# Designing a nanobody against a ParE-like toxin domain

The target is a type II toxin-antitoxin system ParE-like toxin domain-containing protein from Nitrososphaerota.

Target sequence: MWQIERTRLFATSYRKLSSELQKKTDDAILTLAKSESPTDLGILKKGKFKGYLAYELGRSYRLIYKVINQQKIILLIVVGDHKSVYGKD

Starting nanobody, numbered sequentially: QVQLVESGGGLVQTGGSLRLSCAASGRTDDRMSVGWFRQAPGKEREFVSSIFGILGTTFYANSVKGRFTISRDNAKNTVYLQMNSLKAEDTAVYYCAARVYDLDPSGRVIAEAYWGQGTQVTVSS

Predicted starting complex, target first:
């Protein structure tokens, strides 16, 4: 099982979510932690978020994370809708 | 900014018990990773126990396994270390620490550690 850590940005963004989305995020975190290859569960990002992975949380919401293989850590970066995650508008 | 305050230290006889608390304040978030470390006079600070990540996975140094138990109360932003069957070798100043991750302006991950001021545990026969 992978160890889950988070950034301050994740903590702040998570608190802004509805309780429904928080539950979906918690379920996603568990799925990532139990996976043999959490890199395969996300879409590799380009541009501003190059090197990060995006896990879809339904229609418009994303969990952005990074895998640190050497320490077996999944680092949660930010969660939210497209505008909140990638920037304004 | 995270502030950590330890409490619960004191003088106890060999075989006794103490419960340490690490209360977090400031920019506190649910499921914060917290570790306990200790330092005896003239020795390097050593790892004791941690509760790691959102899932709350626990780790223990071999010297304390079976005697110490770490737990977390997220509603109170407090981590506890229950220390049983205390030995003279457990005498030390005990520190709690939290690790906080941030991003620099270029989007690289950085980690910062925050330390409490420490609480003295003295085990006498």
């Amino acid at each position: 099982m992978w160890q889950i850590e988070r950034t301050r940005l994740f903590a702040t963004s998570y608190r802004k979510l509805s309780s429904e989305l928080q539950k979906k995020t918690d379920d996603a975190i568990l799925t990532l932690a139990k996976s043999e290859s959490p890199t395969d569960l996300g879409i590799l990002k380009k541009g501003k978020f190059k090197g990060y992975l995006a896990y879809e949380l339904g229609r418009s919401y994303r969990l952005i994370y990074k895998v640190i293989n050497q320490q077996k850590i999944i680092l949660l970066i930010v969660v939210g809708d497209h505008k909140s995650v990638y920037g304004k508008d | 900014q995270v502030q950590l305050v330890e409490s619960g230290g004191g003088l106890v006889q060999t075989g006794g018990s103490l419960r340490l608390s690490c209360a977090a304040s400031g920019r506190t978030d649910d499921r914060m990773s917290v570790g306990w470390f200790r330092q005896a006079p003239g020795k390097e600070r050593e790892f004791v126990s941690s509760i790691f990540g959102i899932l709350g996975t626990t780790f223990y140094a071999n010297s304390v396994k079976g005697r110490f138990t770490i737990s977390r109360d997220n509603a109170k932003n407090t981590v506890y270390l229950q220390m049983n069957s205390l030995k003279a070798e457990d005498t030390a100043v005990y520190y709690c620490a939290a690790r906080v991750y941030d991003l620099d302006p270029s989007g690289r991950v950085i980690a910062e550690a925050y330390w409490g001021q420490g609480t003295q545990v003295t085990v006498s026969s």

All structures and binding effects here are predictions from computer-modelled interfaces, not measurements.

## The target's first strand and its surroundings

Binder S33 hydrogen-bonds to target E5, and binder D102 forms a salt bridge with target R8. What do S33K and D102R do together?

Result: Predicted affinity is lower, with no reliable pose. Placing arginine near R8 may contribute. The starting design remains the incumbent, the best so far.

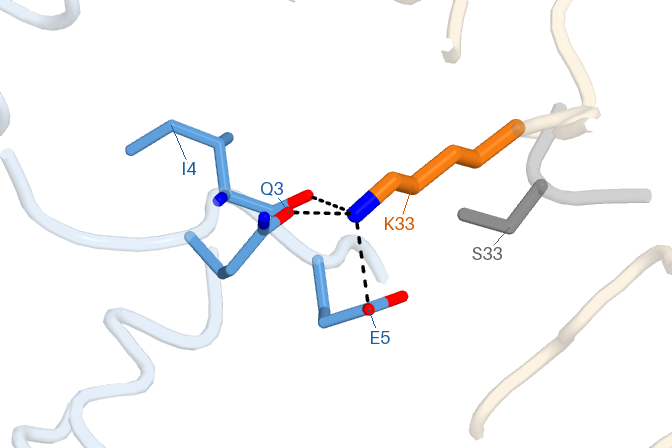
S33K beside target Q3, I4 and E5, with the old side chain gray, the new one orange and target residues blue. Throughout, dashed lines are the polar contacts of just the one model drawn; the discussion ignores those that don't recur across predictions.

Binder I54 rests on target I4 and R6, with a backbone hydrogen bond to I4. Binder Y101 covers target E5, R6, T7 and L75 and bonds backbone-to-backbone with R8. How does I54Q with Y101L fare?

Result: The pair is expected to reduce affinity and is dropped. Its placement is uncertain, though both mutations plausibly sacrifice packing.

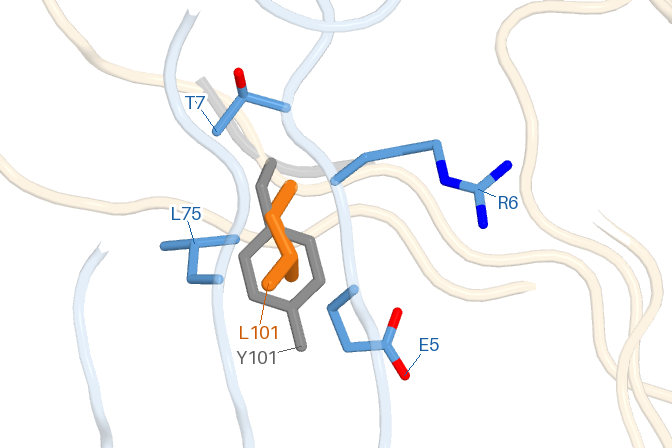
Y101L with target E5, R6, T7 and L75.

What if Y101L instead accompanies G53Q, at a binder glycine that grazes target I4 and E5?

Result: This variant is predicted to destabilize the complex and is discarded. No dependable pose emerges, and either mutation could be responsible.

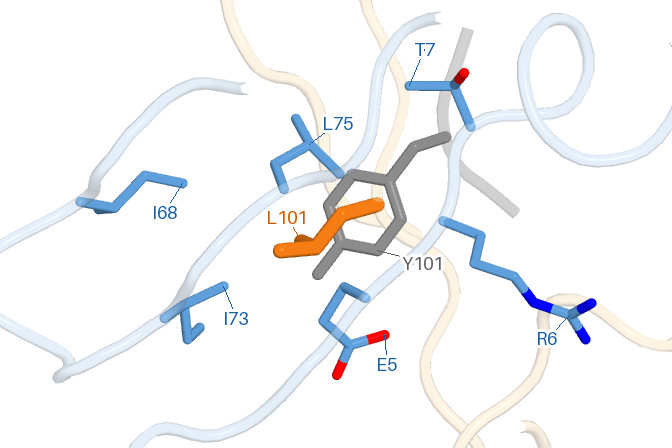
Y101L near target E5, T7, I73 and L75.

How do G53N and Y101R perform at those same two contact points?

Result: Predicted affinity is again lower, so the incumbent stays. Arginine might complement target E5, but no trustworthy pose supports that pairing.

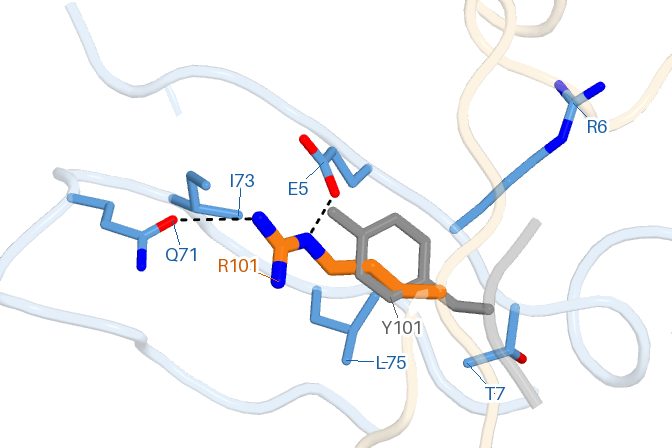
Y101R near target E5, T7, Q71 and L75.

Binder V109 lies against target L75. What follows from V109I plus I54E, which replaces the isoleucine on target I4 and R6?

Result: Predicted affinity is essentially unchanged, and the incumbent is kept. The pose is too uncertain to show whether both mutations are tolerated or offset each other.

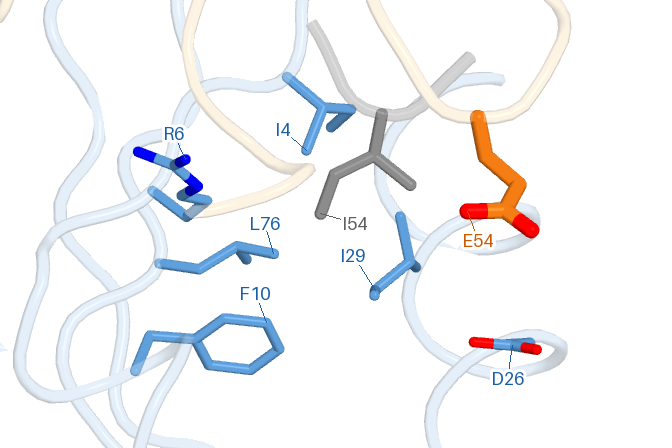
I54E laid onto the earlier pose, near target I4, R6 and I29.

Binder R31 brushes target Y14, while binder F52 skims target Q3 and E5. What is the effect of R31D with F52D?

Result: The pair is expected to enhance affinity and becomes the incumbent. D31 forms a salt bridge with target R6, while D52 lightly touches W2, Q3 and I4. Binder L55 gains target I29, although binder I54 loses its backbone bond and binder D29 leaves target A11. Better charge matching around R6 is a plausible reason.

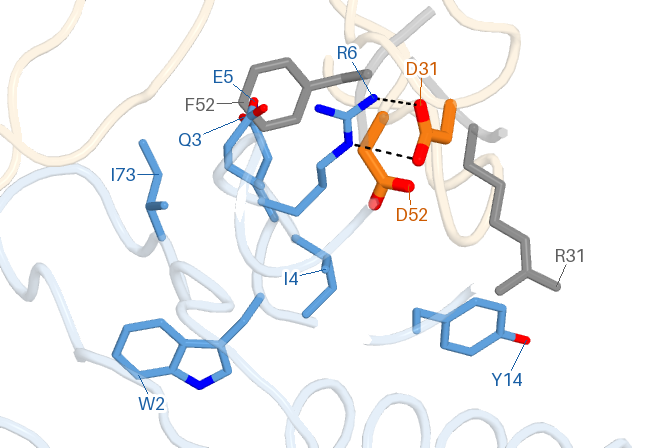
F52D and R31D with target W2 through R6 and Y14.

## CDR3 against the sheet and neighboring loop

Binder V109 now sits on target Y52 and L75. What does V109S do?

Result: Predicted affinity is much lower, and valine stays. There is no convincing pose, but small, polar serine probably covers this hydrophobic patch poorly.

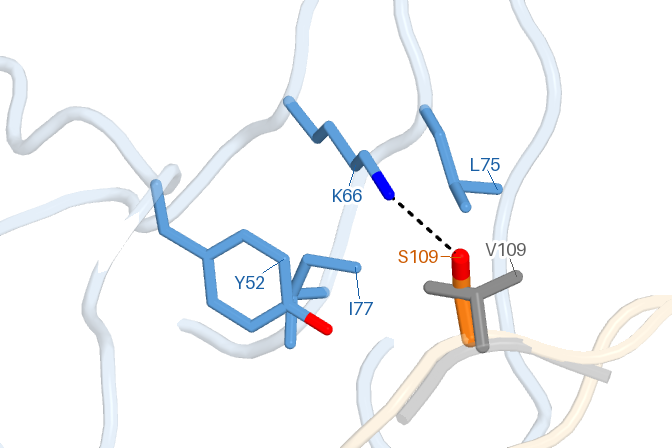
V109S with target Y52, K66, L75 and I77.

The backbone of binder G107 hydrogen-bonds to target Y52, while binder A113 has no lasting target contact. What about G107N with A113Q?

Result: This variant is predicted to stabilize the complex and takes over as incumbent. N107 keeps the Y52 bond, leans on target K48 and hydrogen-bonds to its backbone. Q113 makes no persistent contact, so the added loop contact is the likelier explanation, though neither mutation is tested alone.

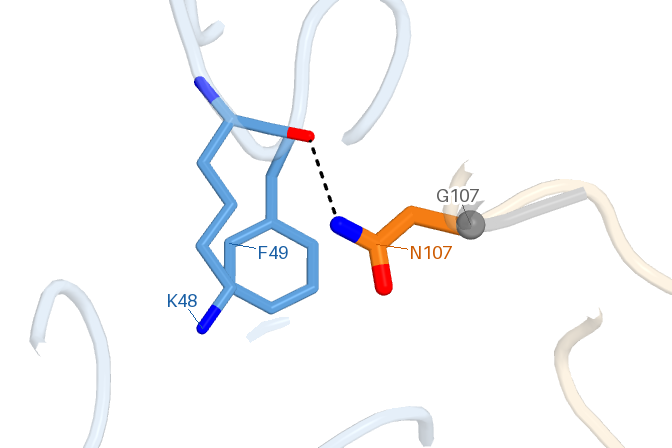
G107N beside target K48 and F49.

## CDR1 and CDR2 along the strand and helix

Binder L55 nestles against target I4, I29 and L30, and binder F59 against target W2 and Q3. How do L55P and F59Y compare?

Result: They are expected to reduce affinity and are not kept. P55 touches target D26 and I29 but leaves I4 and L30, and Y59 retains only Q3. Binder I54 gains target Y14, apparently too little to offset the lost hydrophobic packing.

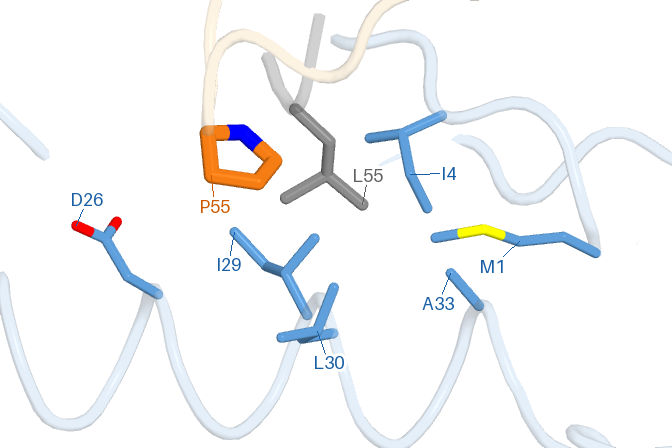
L55P near target I4, D26, I29 and L30.

Binder M32 grazes target R6, and binder D52 now rests on target I4. What happens with M32Y and the reversion D52F?

Result: Predicted affinity is lower, leaving the incumbent in place. Both new rings make only glancing contact. Binder D29 loses its salt bridge with target R6 and binder L55 loses target I29, suggesting that the added bulk unsettles the loops.

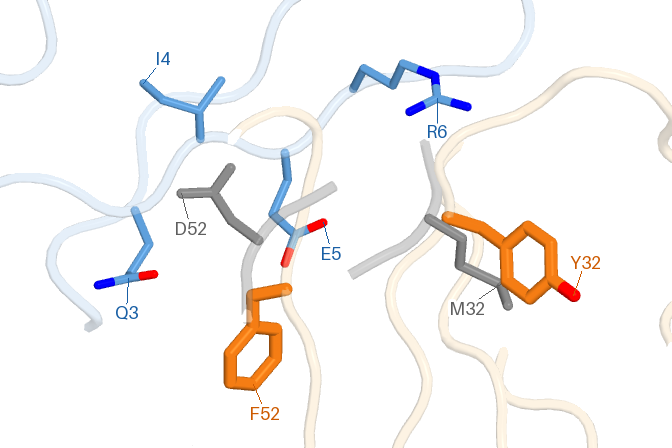
D52F and M32Y with target Q3, I4, E5 and R6.

Binder S33 bonds to target E5, and binder Y101 spans target E5, T7 and L75. What comes of S33N with Y101Q?

Result: The variant is predicted to destabilize the complex greatly and is rejected. Q101 hydrogen-bonds to E5 and keeps T7 and the R8 backbone bond, but loses L75. N33 loses serine's hydrogen bond, and the target R6 salt bridge with binder D29 gives way to one with D52. The new polar contacts seem a poor substitute for the old ones.

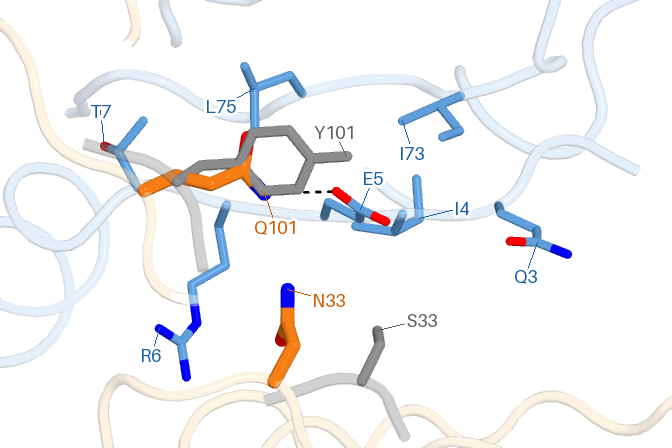
Y101Q and S33N with target E5, R6, T7 and L75.

## The margins of the interface

Binder M32 and V100 only brush target R6 and R8, respectively. What do M32L and V100L bring?

Result: Predicted affinity is higher, making this variant the incumbent. Neither leucine holds a steady target contact, so contacts do not explain the gain.

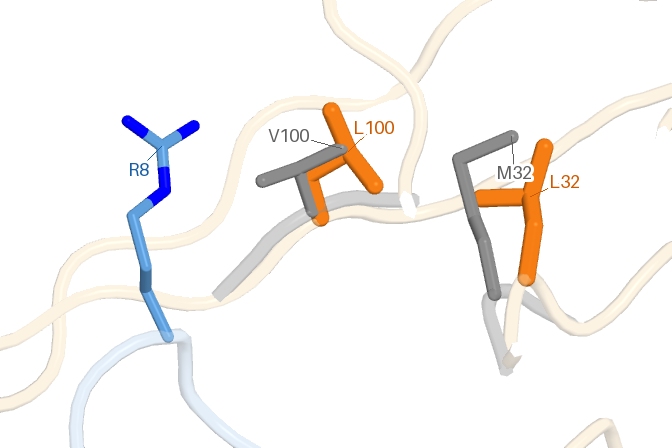
V100L and M32L with target R8.

Binder A111 makes no consistent contact with the target. What does A111S change?

Result: It is expected to enhance affinity and joins the incumbent. S111 also stays clear of the target, and binder R99 loses a hydrogen bond to target Q71. An indirect effect on CDR3 shape is possible, but the contacts offer no explanation.

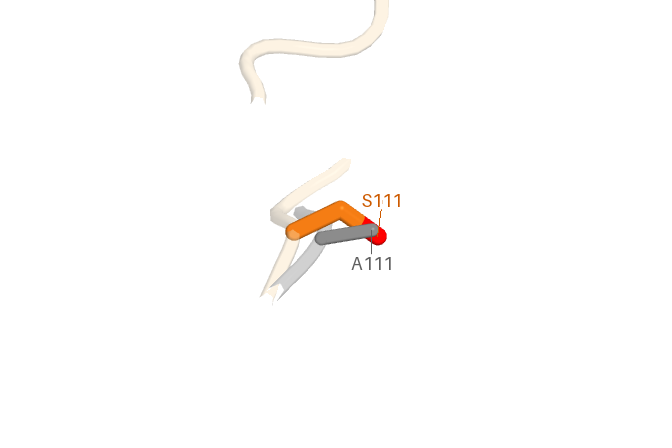
A111S, with no target residue close enough to draw.

## Around target E5, R6 and T7

Binder D31 forms a salt bridge with target R6. How does D31E, one carbon longer, fare?

Result: Predicted affinity is lower, so aspartate is retained. E31 only skims R6, binder N107 loses its packing against target K48, and binder R27 settles against the like-charged target R8. Charge alone seems insufficient without the right reach.

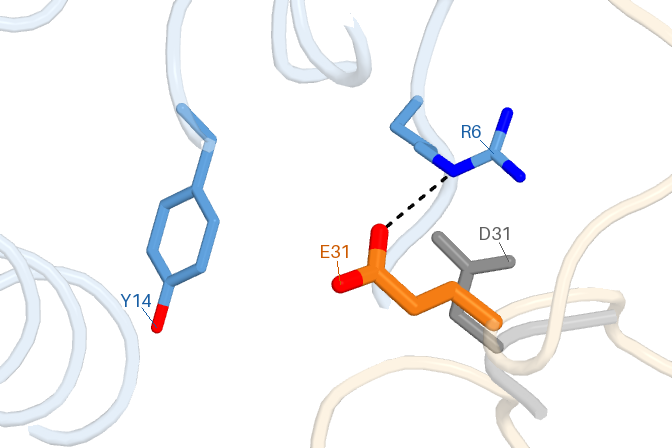
D31E with target R6 and Y14.

Alongside that salt bridge, binder D52 now hydrogen-bonds to the backbone of target I4. What if D31I and D52F replace both aspartates?

Result: The pair is expected to reduce affinity sharply and is set aside. I31 lies against target R6 and bonds to it through the binder backbone, while F52 rests on target Q3 and E5. These contacts probably cannot replace the salt bridge and the I4 bond.

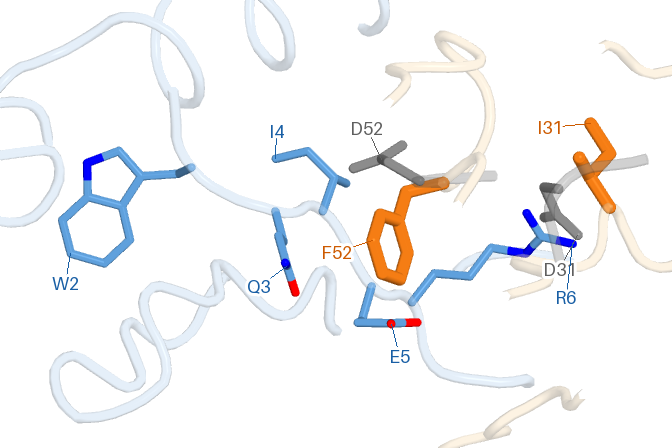
D52F and D31I with target W2 through R6.

Binder T57 touches target M1, and binder Y101 still covers target E5, T7 and L75. How does T57E combine with Y101L?

Result: Predicted affinity is far lower, and the incumbent stands. No pose is reliable, and the two effects cannot be separated.

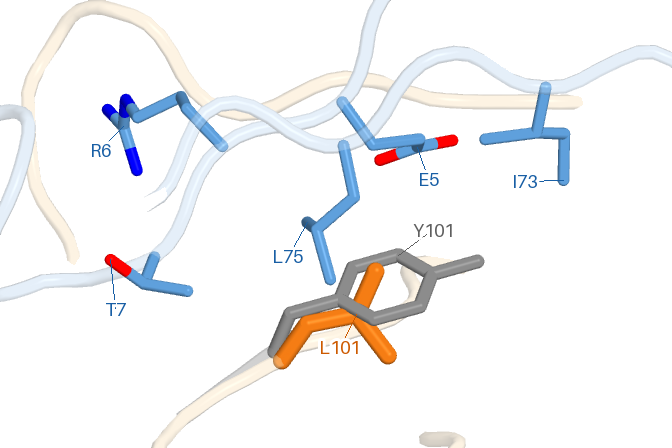
Y101L among target E5, R6, T7, I73 and L75.

What does Y101M alone do at this contact with target E5, T7 and L75?

Result: It is predicted to destabilize the complex strongly, so tyrosine stays. M101 touches target E5 and I73 but loses T7, L75 and the R8 backbone bond. Elsewhere, binder D102 and V109 pick up target T7 and K66, while V109 slips off Y52 and N107 packs less on K48. The aromatic ring may help seat the whole loop.

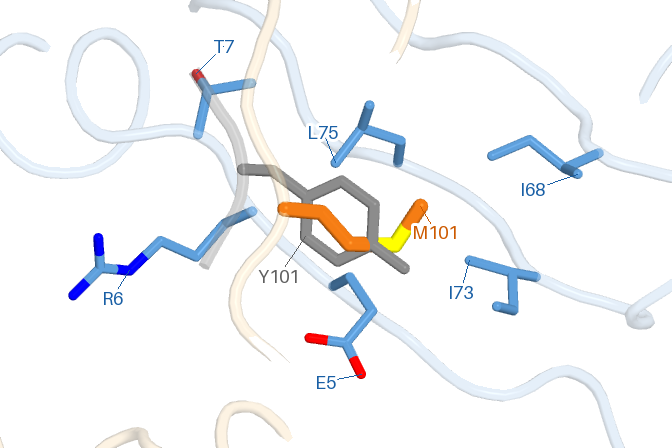
Y101M near target E5, T7, I73 and L75.

And Y101G, which removes that side chain altogether?

Result: Predicted affinity falls steeply, and the variant is dropped. No credible pose is found, consistent with the loss of an anchor.

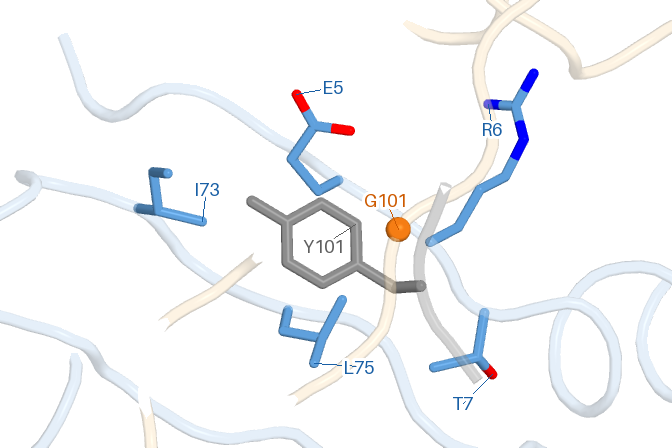
Y101G with target E5, R6, T7, I73 and L75.

Binder R99 makes only slight contact with target E5. What is the effect of R99S?

Result: It is expected to reduce affinity greatly, and the incumbent holds. The pose is uncertain, and so light a contact hardly explains the loss. Arginine may support CDR3 or supply favorable charge near E5.

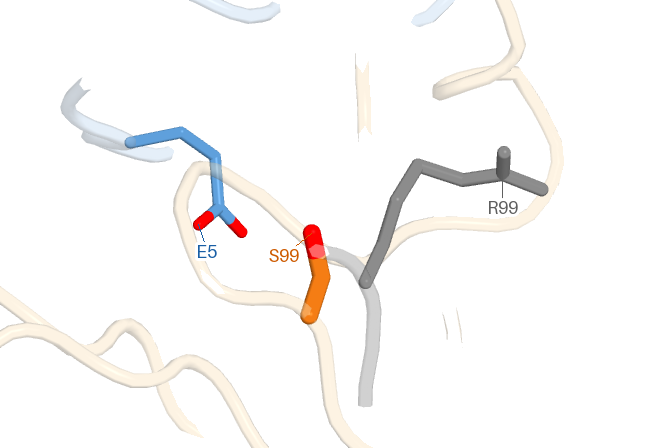
R99S laid onto the earlier pose, beside target E5.

## What the target wants from a binder

The best design carries R31D, M32L, F52D, V100L, G107N, A111S and A113Q. Its modelled interface is confident, and its predicted affinity is far higher than the starting design's.

Final sequence: QVQLVESGGGLVQTGGSLRLSCAASGRTDDDLSVGWFRQAPGKEREFVSSIDGILGTTFYANSVKGRFTISRDNAKNTVYLQMNSLKAEDTAVYYCAARLYDLDPSNRVISEQYWGQGTQVTVSS

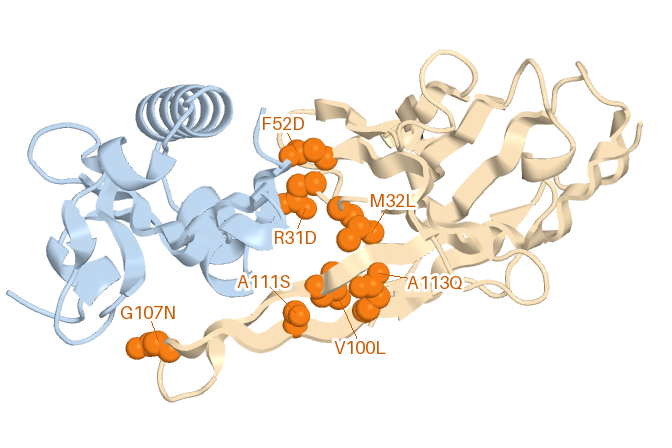
The final complex, with the target pale blue, the binder pale orange and side chains that differ from the start as orange spheres.

The predictions favor acidic binder residues around target R6: D29, which also pairs with target R15, and the short D31. Along the same strand, they favor small polar side chains, with S33 bonding to target E5 and D52 to the backbone of target I4.

They also favor tyrosine at binder 101, spanning target E5, T7 and L75, since every variant replacing it has lower predicted affinity. Hydrophobic binder residues cover the patches on either side: I54 and L55 around target I4, I29 and L30, L103 on target I77, and V109 on target Y52 and L75. Binder N107 extends the interface to target K48 and F49.

The predictions argue against replacing Y101, lengthening D31, or putting serine at 99 or 109. With less certainty, because these come paired with other mutations, they disfavor larger residues at 33 and 53, phenylalanine at 52, proline at 55 and arginine at 102.